Q: A leucine sits in a loop just past the N-terminal strand of the target, the HTH-type transcriptional repressor YtrA from Clostridium. How does this 91-residue minibinder meet it?

Target: MFLRIDLESEEPIYLQIRNEVIKGIAKGEIVEGDELPSVRALAEEIGVNMHTVNKSYALLKEDGYVRMDRRKGAVISFSLDDSNRKFRRNMEKDMELMVAQCINRGISEEEAKKNIEELFKKFNS

Starting binder: GEEEVLREIAEARRALLEVVDSVARRTGSRDIREWLEELERLGGGKVVFRAEYKAYMNEEERRRLAALFERLADLYAELREVRREAERRRR

In silico complex, binder last:
């Protein structure tokens, strides 16, 4: 598991941890059945309090990427049906605002499409 | 002020890089050398972790690395506060 934490970012560390796990899954670096480090082990390794890591894992469970196992702790396990419907509705809304920002800033449709294409390539490499 | 916080950040970052460098020299690990190079390239408040690197470190090295990351997190939080205060005074 590969975590990139940016301490200069205003994004809370717990969101950064959560987002790095999601990106790791997308890249195929983290796969279903993988065990995440225990909350205590990860907190100790990266120098954050256990509540920060707990919050990250709780969000991953809510998103449908993680289940809590009595013996193994946090395990990558997909339960995406309900979260997919919510995600798709929010995606359309977020994309509308993103497109409006691009138009107002003079970013062409072609450039925006190219950026999205490059991101998909990044995760498949 | 901001200058003092930035100096402390630079010191803590240098100390963090020294821990990783010491591990790289002791183990001869190509993976740890590549980690060190990535940390140097990223600069600033960007830090990269891989859980498997823990196996190359003894307990003292792991504790020191975690303490330095925690200190850096505290210093960057302080830097953000100092910068917010300066912006409020300008407005």
């Amino acid at each position: 598991m590969f975590l990139r934490i940016d301490l200069e970012s205003e994004e809370p560390i717990y969101l950064q941890i959560r987002n790095e796990v999601i990106k790791g899954i997308a890249k195929g670096e983290i796969v279903e059945g993988d065990e995440l480090p225990s909350v205590r082990a990860l907190a100790e390794e990266i120098g954050v309090n256990m509540h920060t890591v707990n919050k990250s894992y709780a969000l991953l469970k809510e998103d449908g990427y993680v289940r809590m196992d009595r013996r193994k702790g946090a395990v990558i396990s997909f339960s995406l049906d309900d979260s997919n419907r919510k995600f798709r509705r929010n995606m359309e809304k977020d994309m509308e605002l993103m497109v409006a920002q691009c138009i107002n800033r003079g970013i062409s449709e072609e450039e925006a499409k190219k950026n999205i294409e490059e991101l998909f390539k990044k995760f498949n490499s | 002020g901001e200058e003092e916080v930035l100096r402390e950040i630079a010191e803590a970052r240098r100390a963090l890089l020294e821990v990783v460098d010491s591990v790289a020299r002791r183990t001869g690990s190509r993976d740890i050398r590549e980690w060190l190079e990535e940390l140097e390239r990223l600069g600033g408040g960007k830090v990269v972790f891989r859980a498997e690197y823990k196996a190359y470190m003894n307990e003292e090295e792991r504790r020191r690395l975690a303490a330095l990351f925690e200190r850096l997190a505290d210093l960057y939080a302080e830097l953000r506060e100092v910068r917010r205060e300066a912006e409020r005074r300008r407005r």

A: That leucine, target Leu7, lies against Phe69 and Tyr76 of the binder's fourth helix. Beside it, the binder's Gly45, Val47 and Phe49 make backbone hydrogen bonds to target Leu7, Ile5 and Leu3, pairing strand with strand. All structures and binding outcomes here are predicted rather than measured.

Q: Each design is made from the best so far, the parent. What does V47F do in the binder's strand?

A: Predicted affinity rises, and this design becomes the parent. Phe47 keeps the backbone bond to target Ile5 and also reaches target Leu7, probably covering hydrophobic surface that valine cannot. Binder Lys46 gains a salt bridge to target Glu8, while binder Phe69 loses contact with target Gly47.

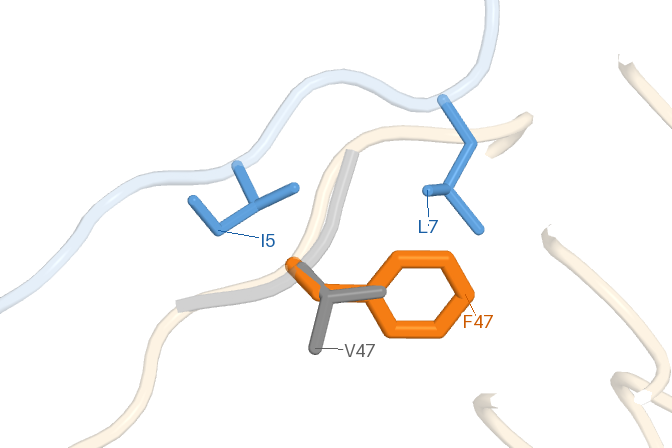
V47F near target Ile5 and Leu7, with the old side chain gray, the new one orange and target residues blue. Dashes in these pictures mark polar contacts in a single prediction; the description keeps to bonds found in a majority of the models.

Q: What about F49V, A51E and F69L together?

A: The design ranks far lower, with no reliable placement on the target. In the parent, Phe49 rests on target Ile5 and Ile46, Phe69 on target Ile5 and Leu7, and Ala51 only grazes the surface. Shrinking both rings plausibly hollows out the interface, though the three changes act together here.

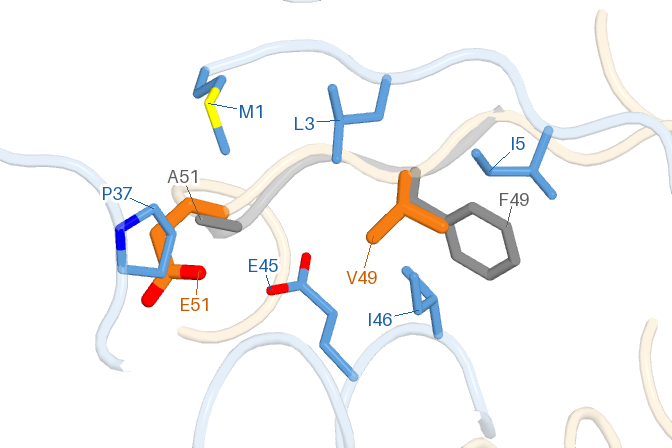
F49V and A51E with target Met1, Leu3, Ile5, Glu45 and Ile46.

Q: And F47N with A73T?

A: Predicted affinity falls sharply, and the binding position becomes uncertain. The parent's Phe47 and Ala73 touch target Leu7 from the strand and the fourth helix. Both replacements bring polar groups, which probably make poor neighbors for a leucine.

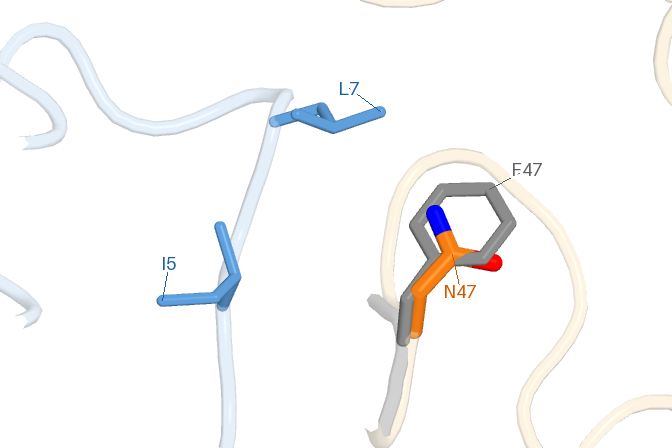
F47N beside target Ile5 and Leu7.

Q: Y76F removes a hydroxyl from the fourth helix. What follows?

A: The ranking is essentially unchanged, and the parent keeps Tyr76. Either ring lies against target Leu7 and Glu8, suggesting that the hydroxyl adds little.

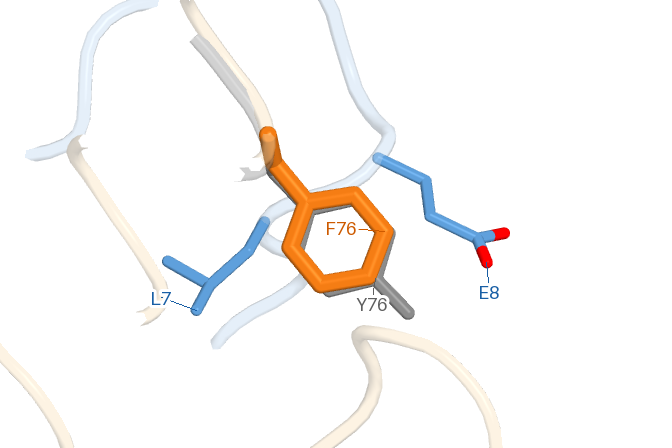
Y76F beside target Leu7 and Glu8.

Q: How do F49L and K54F fare?

A: Predicted affinity decreases. Binder Leu49 retains the backbone bond to target Leu3 and contact with target Ile46, but misses target Ile5. Binder Ala73 also loses target Leu7. In the third helix, Phe54 reaches target Glu45 and Ile46, where lysine has no lasting contact, but that apparently does not offset the losses.

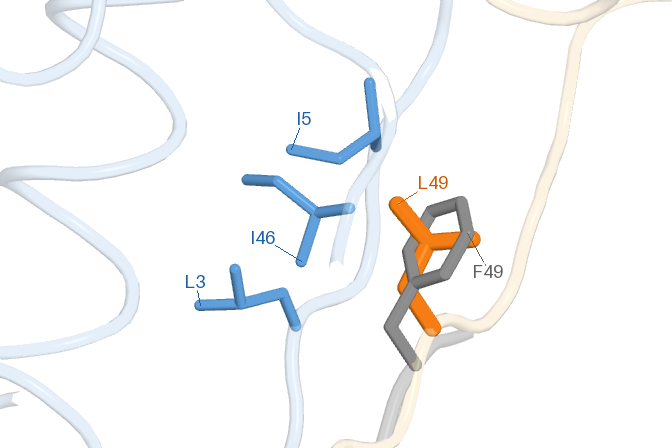
F49L among target Leu3, Ile5 and Ile46.

Q: What happens with E38S, A66S and F69S?

A: This design ranks much lower and yields no dependable complex. The parent's Glu38 and Ala66 only brush the target, so the likeliest cause is replacing Phe69 with a small polar residue beside target Ile5 and Leu7. The other serines may contribute.

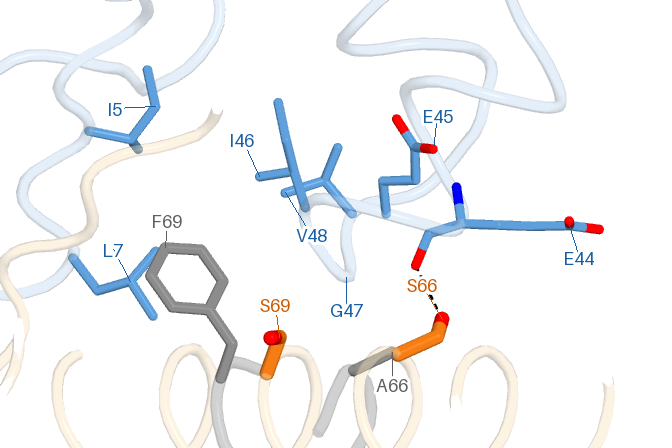
F69S and A66S with target Ile5, Leu7 and Glu44 through Val48.

Q: And E38P, G45A and R50S?

A: Predicted affinity falls steeply, leaving no trustworthy pose. In the parent, the loop residue Gly45 bonds to the backbone of target Leu7, and the strand residue Arg50 lies on target Phe2. Alanine may strain that loop, and proline may disrupt the binder's second helix, but the effects cannot be separated.

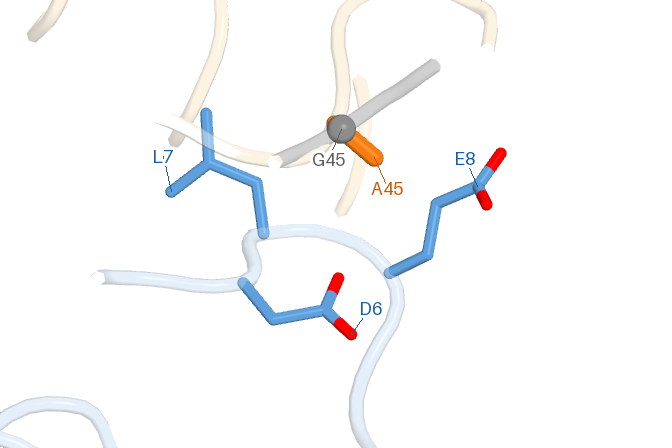
G45A near target Asp6, Leu7 and Glu8.

Q: What comes of F47Y with R80Q?

A: It ranks lower. Binder Tyr47 keeps phenylalanine's contacts. In the fourth helix, Arg80 bonds to the backbone of target Leu7 and Ser9 and touches target Glu10, whereas the shorter, neutral glutamine keeps only the Ser9 bond. Binder Lys46 and Ala73 also lose target Glu8 and Leu7, respectively. Either change could be responsible.

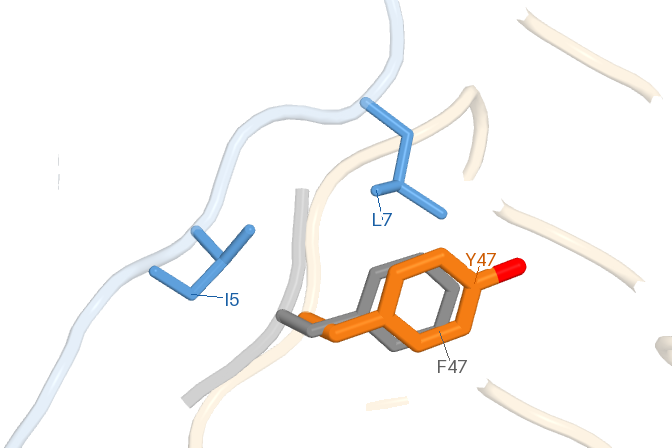
F47Y beside target Ile5 and Leu7.

Q: What does F69L do alone?

A: Predicted affinity falls. Binder Leu69 touches target Ile46 instead of Ile5 and Leu7, and binder Arg80 loses its bond to target Ser9. Being hydrophobic seems insufficient here, with the ring's reach and shape also counting.

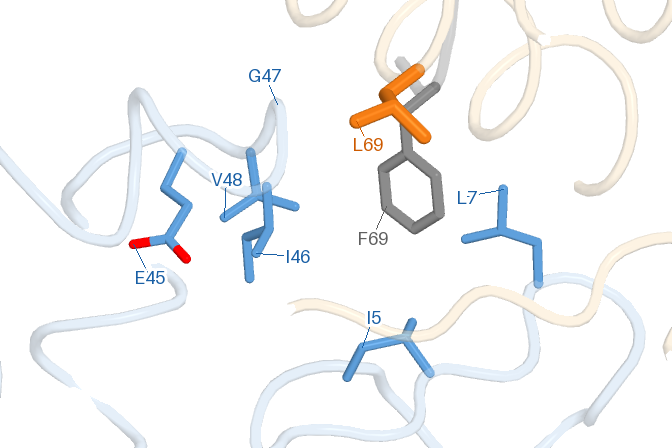
F69L with target Ile5, Leu7 and Glu45 through Val48.

Q: How about K46L and A66M?

A: The design ranks far below the parent, with no convincing docked arrangement. Leucine cannot reproduce binder Lys46's salt bridges to target Asp6 and Glu8. Methionine may also crowd target Glu44 and Gly47, which binder Ala66 just skims.

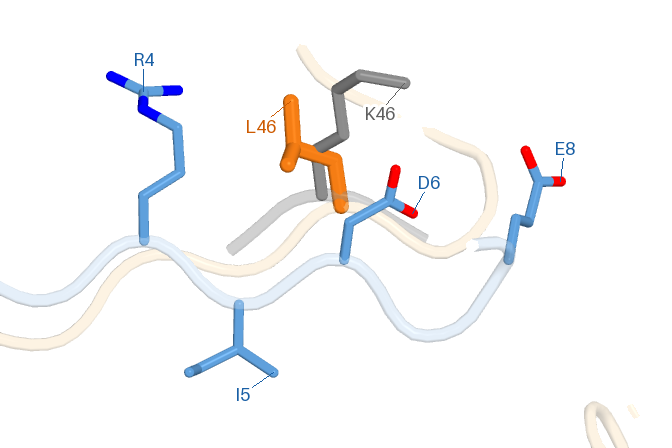
K46L near target Arg4, Ile5, Asp6 and Glu8.

Q: What if A51E and K54F are paired in the third helix?

A: Predicted affinity increases greatly, making this the new parent. Where alanine hardly makes contact, Glu51 forms a backbone bond with target Met1 and rests on target Pro37, seemingly extending the strand pairing despite the nearby negative charge of target Glu45. Binder Phe54 adds contact with that glutamate, and binder Val48 gains target Arg4. Both changes appear earlier in lower-ranking designs that also lose Phe49, which may mask their benefit.

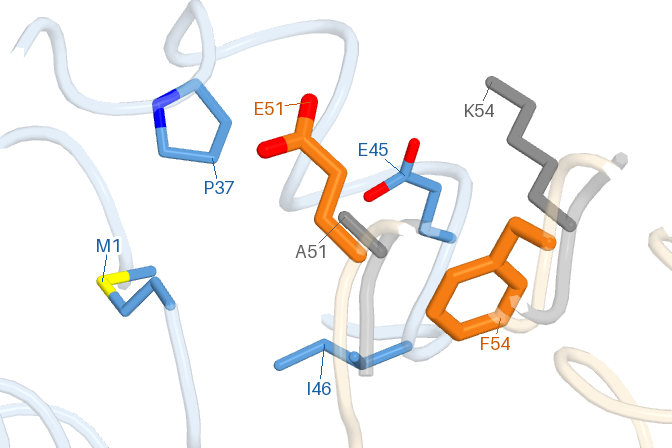
A51E and K54F with target Met1, Pro37, Glu45 and Ile46.

Q: Where do G45R, F69L and L72D lead?

A: To a much lower rank, without a credible bound structure. All three positions border target Leu7 in the parent. F69L is unfavorable alone, arginine may distort the glycine loop, and aspartate puts a charge near hydrophobic surface, so several causes are plausible.

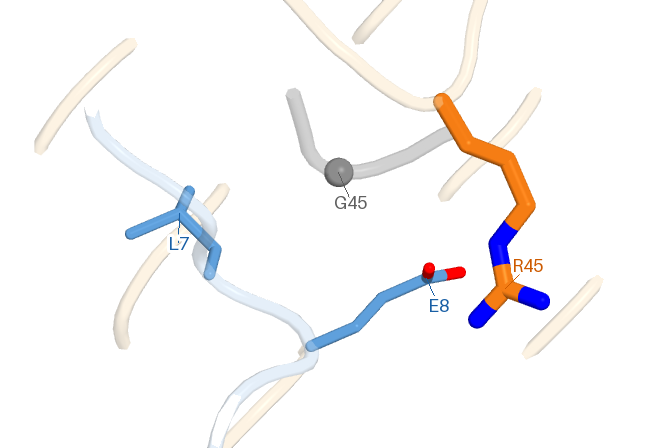
G45R, overlaid on the parent's pose, near target Leu7 and Glu8.

Q: And R50K, E70S and R80K?

A: This design ranks higher, and all three changes carry forward. Binder Lys50 stays on target Phe2, while Ser70 settles against target Gly47, which glutamate only grazes. Binder Lys80 keeps the bonds to target Leu7 and Ser9 and adds contact with target Glu8, although binder Lys46 loses its salt bridge there. A closer fit of the fourth helix may explain the gain, but no change is isolated.

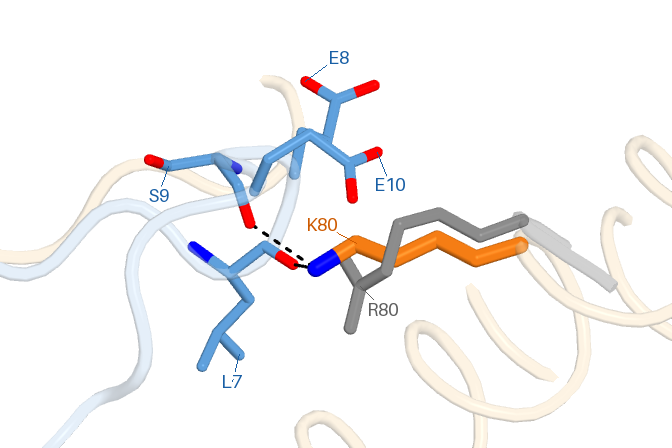
R80K beside target Leu7, Glu8, Ser9 and Glu10.

Q: What is the effect of F49V with K80R?

A: Predicted affinity decreases sharply. Binder Val49 holds target Leu3 and Ile46 but, like leucine, misses target Ile5. Binder Arg80 keeps the backbone bonds while touching target Glu10 instead of Glu8. Binder Arg84 loses its salt bridge to target Glu10, and binder Phe69 gains target Ile46. Since earlier parents carry Arg80, the missing ring is the stronger suspect.

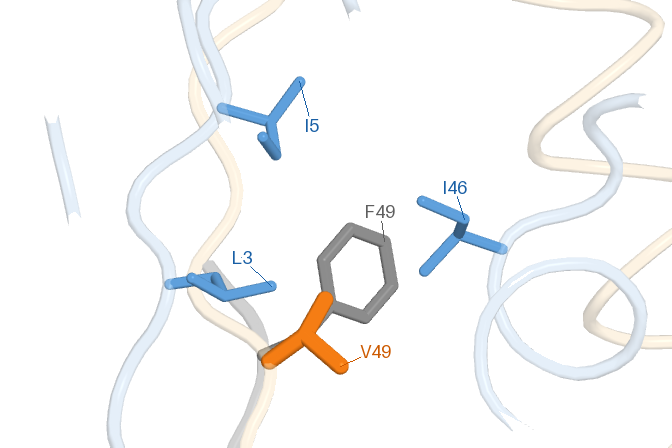
F49V among target Leu3, Ile5 and Ile46.

Q: How does A66E with F69V compare?

A: It ranks far lower. Binder Val69 trades target Ile5 and Leu7 for Ile46 and Gly47. Binder Glu66 presses on target Glu44, bringing two acidic residues together, and binder Glu51 loses target Pro37. Lost hydrophobic cover and crowding could both matter.

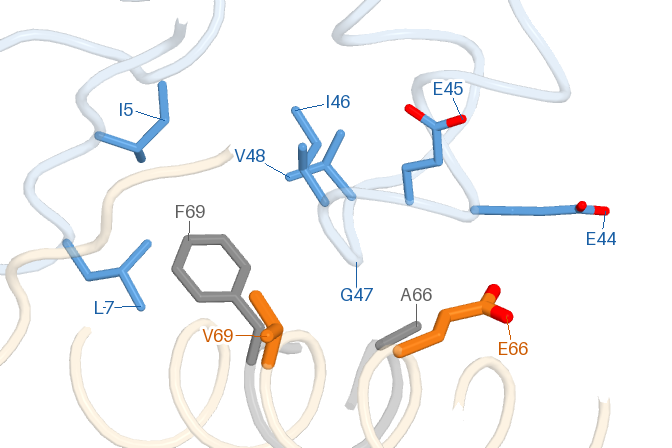
F69V and A66E with target Ile5, Leu7 and Glu44 through Val48.

Q: And A66T by itself?

A: Predicted affinity falls a long way. Binder Ala66 lightly touches the target from Glu44 to Gly47, at the end of a helix. Threonine sits more firmly against target Glu45 and Gly47, while binder Glu51 again loses target Pro37. The branched side chain may wedge the partners apart or suit the binder's helix less well.

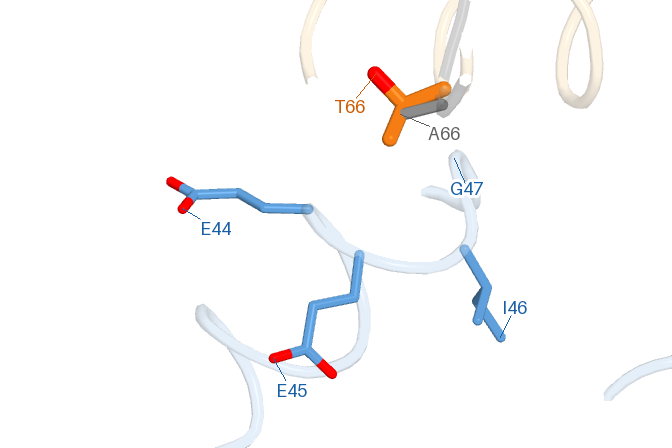
A66T beside target Glu44, Glu45, Ile46 and Gly47.

Q: What do F54R and A66L give?

A: A design that ranks much lower. Binder Arg54 only brushes target Ala41 and Glu45, giving up the ring's packing, and binder Leu66 meets target Glu44 and Gly47. Binder Glu51 gains a hydrogen bond to target Glu45, and binder Phe69 reaches target Ile46. Those added contacts do not explain the result, but bulk at 66 or the lost ring might.

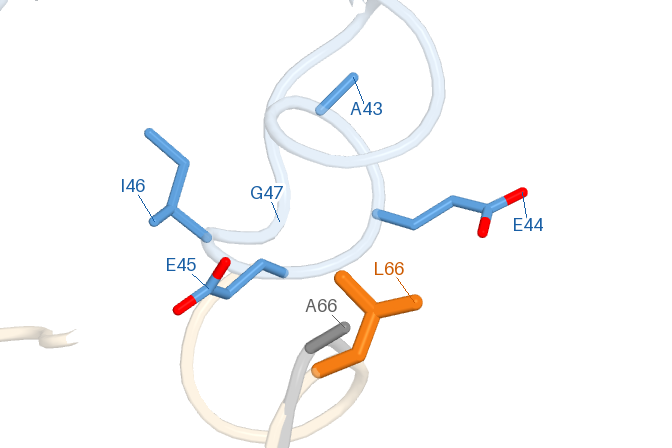
A66L beside target Ala43 through Gly47.

Q: What about F49L, E51D and Y56V?

A: Predicted affinity decreases greatly. Binder Leu49 again misses target Ile5, though binder Phe69 gains target Ile46. Binder Asp51 loses target Met1 and Pro37 yet stays near target Glu45, probably retaining the repulsion without the compensating contacts. Neither residue at binder position 56 touches the target consistently.

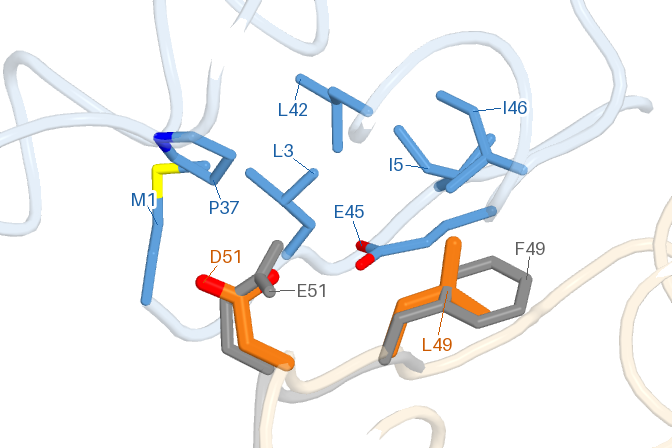
F49L and E51D with target Met1, Leu3, Ile5, Pro37, Glu45 and Ile46.

Q: Which design ranks highest overall?

A: The one carrying V47F, R50K, A51E, K54F, E70S and R80K. It ranks far higher than the start, and its interface is predicted with confidence.

Its sequence: GEEEVLREIAEARRALLEVVDSVARRTGSRDIREWLEELERLGGGKFVFKEEYFAYMNEEERRRLAALFSRLADLYAELKEVRREAERRRR

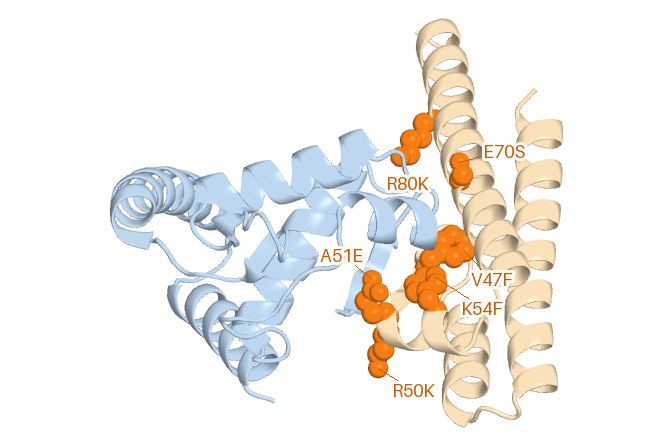
The whole complex, with the target pale blue, the binder pale orange and side chains that differ from the start as orange spheres.

Q: What does this target want from a binder?

A: The predictions favor backbone pairing from binder positions 45, 47, 49 and 51 to target Leu7, Ile5, Leu3 and Met1. They favor phenylalanines at binder positions 47, 49 and 69 to cover target Ile5, Leu7 and Ile46, with alanine at 73 and either tyrosine or phenylalanine at 76 completing the enclosure of Leu7.

Around that core, they favor positive side chains at binder positions 46, 80 and 84, facing the acidic stretch from target Asp6 to Glu10. Binder Glu51 and Phe54 are favored as a pair, as are Lys50, Ser70 and Lys80 as a group.

They argue against smaller side chains at binder positions 49 and 69, and against outgrowing alanine at 66, even when that adds contacts. Replacing binder Gly45 or Lys46, or adding polar groups at 47, 72 or 73, also looks unfavorable, though that evidence comes only from combined changes.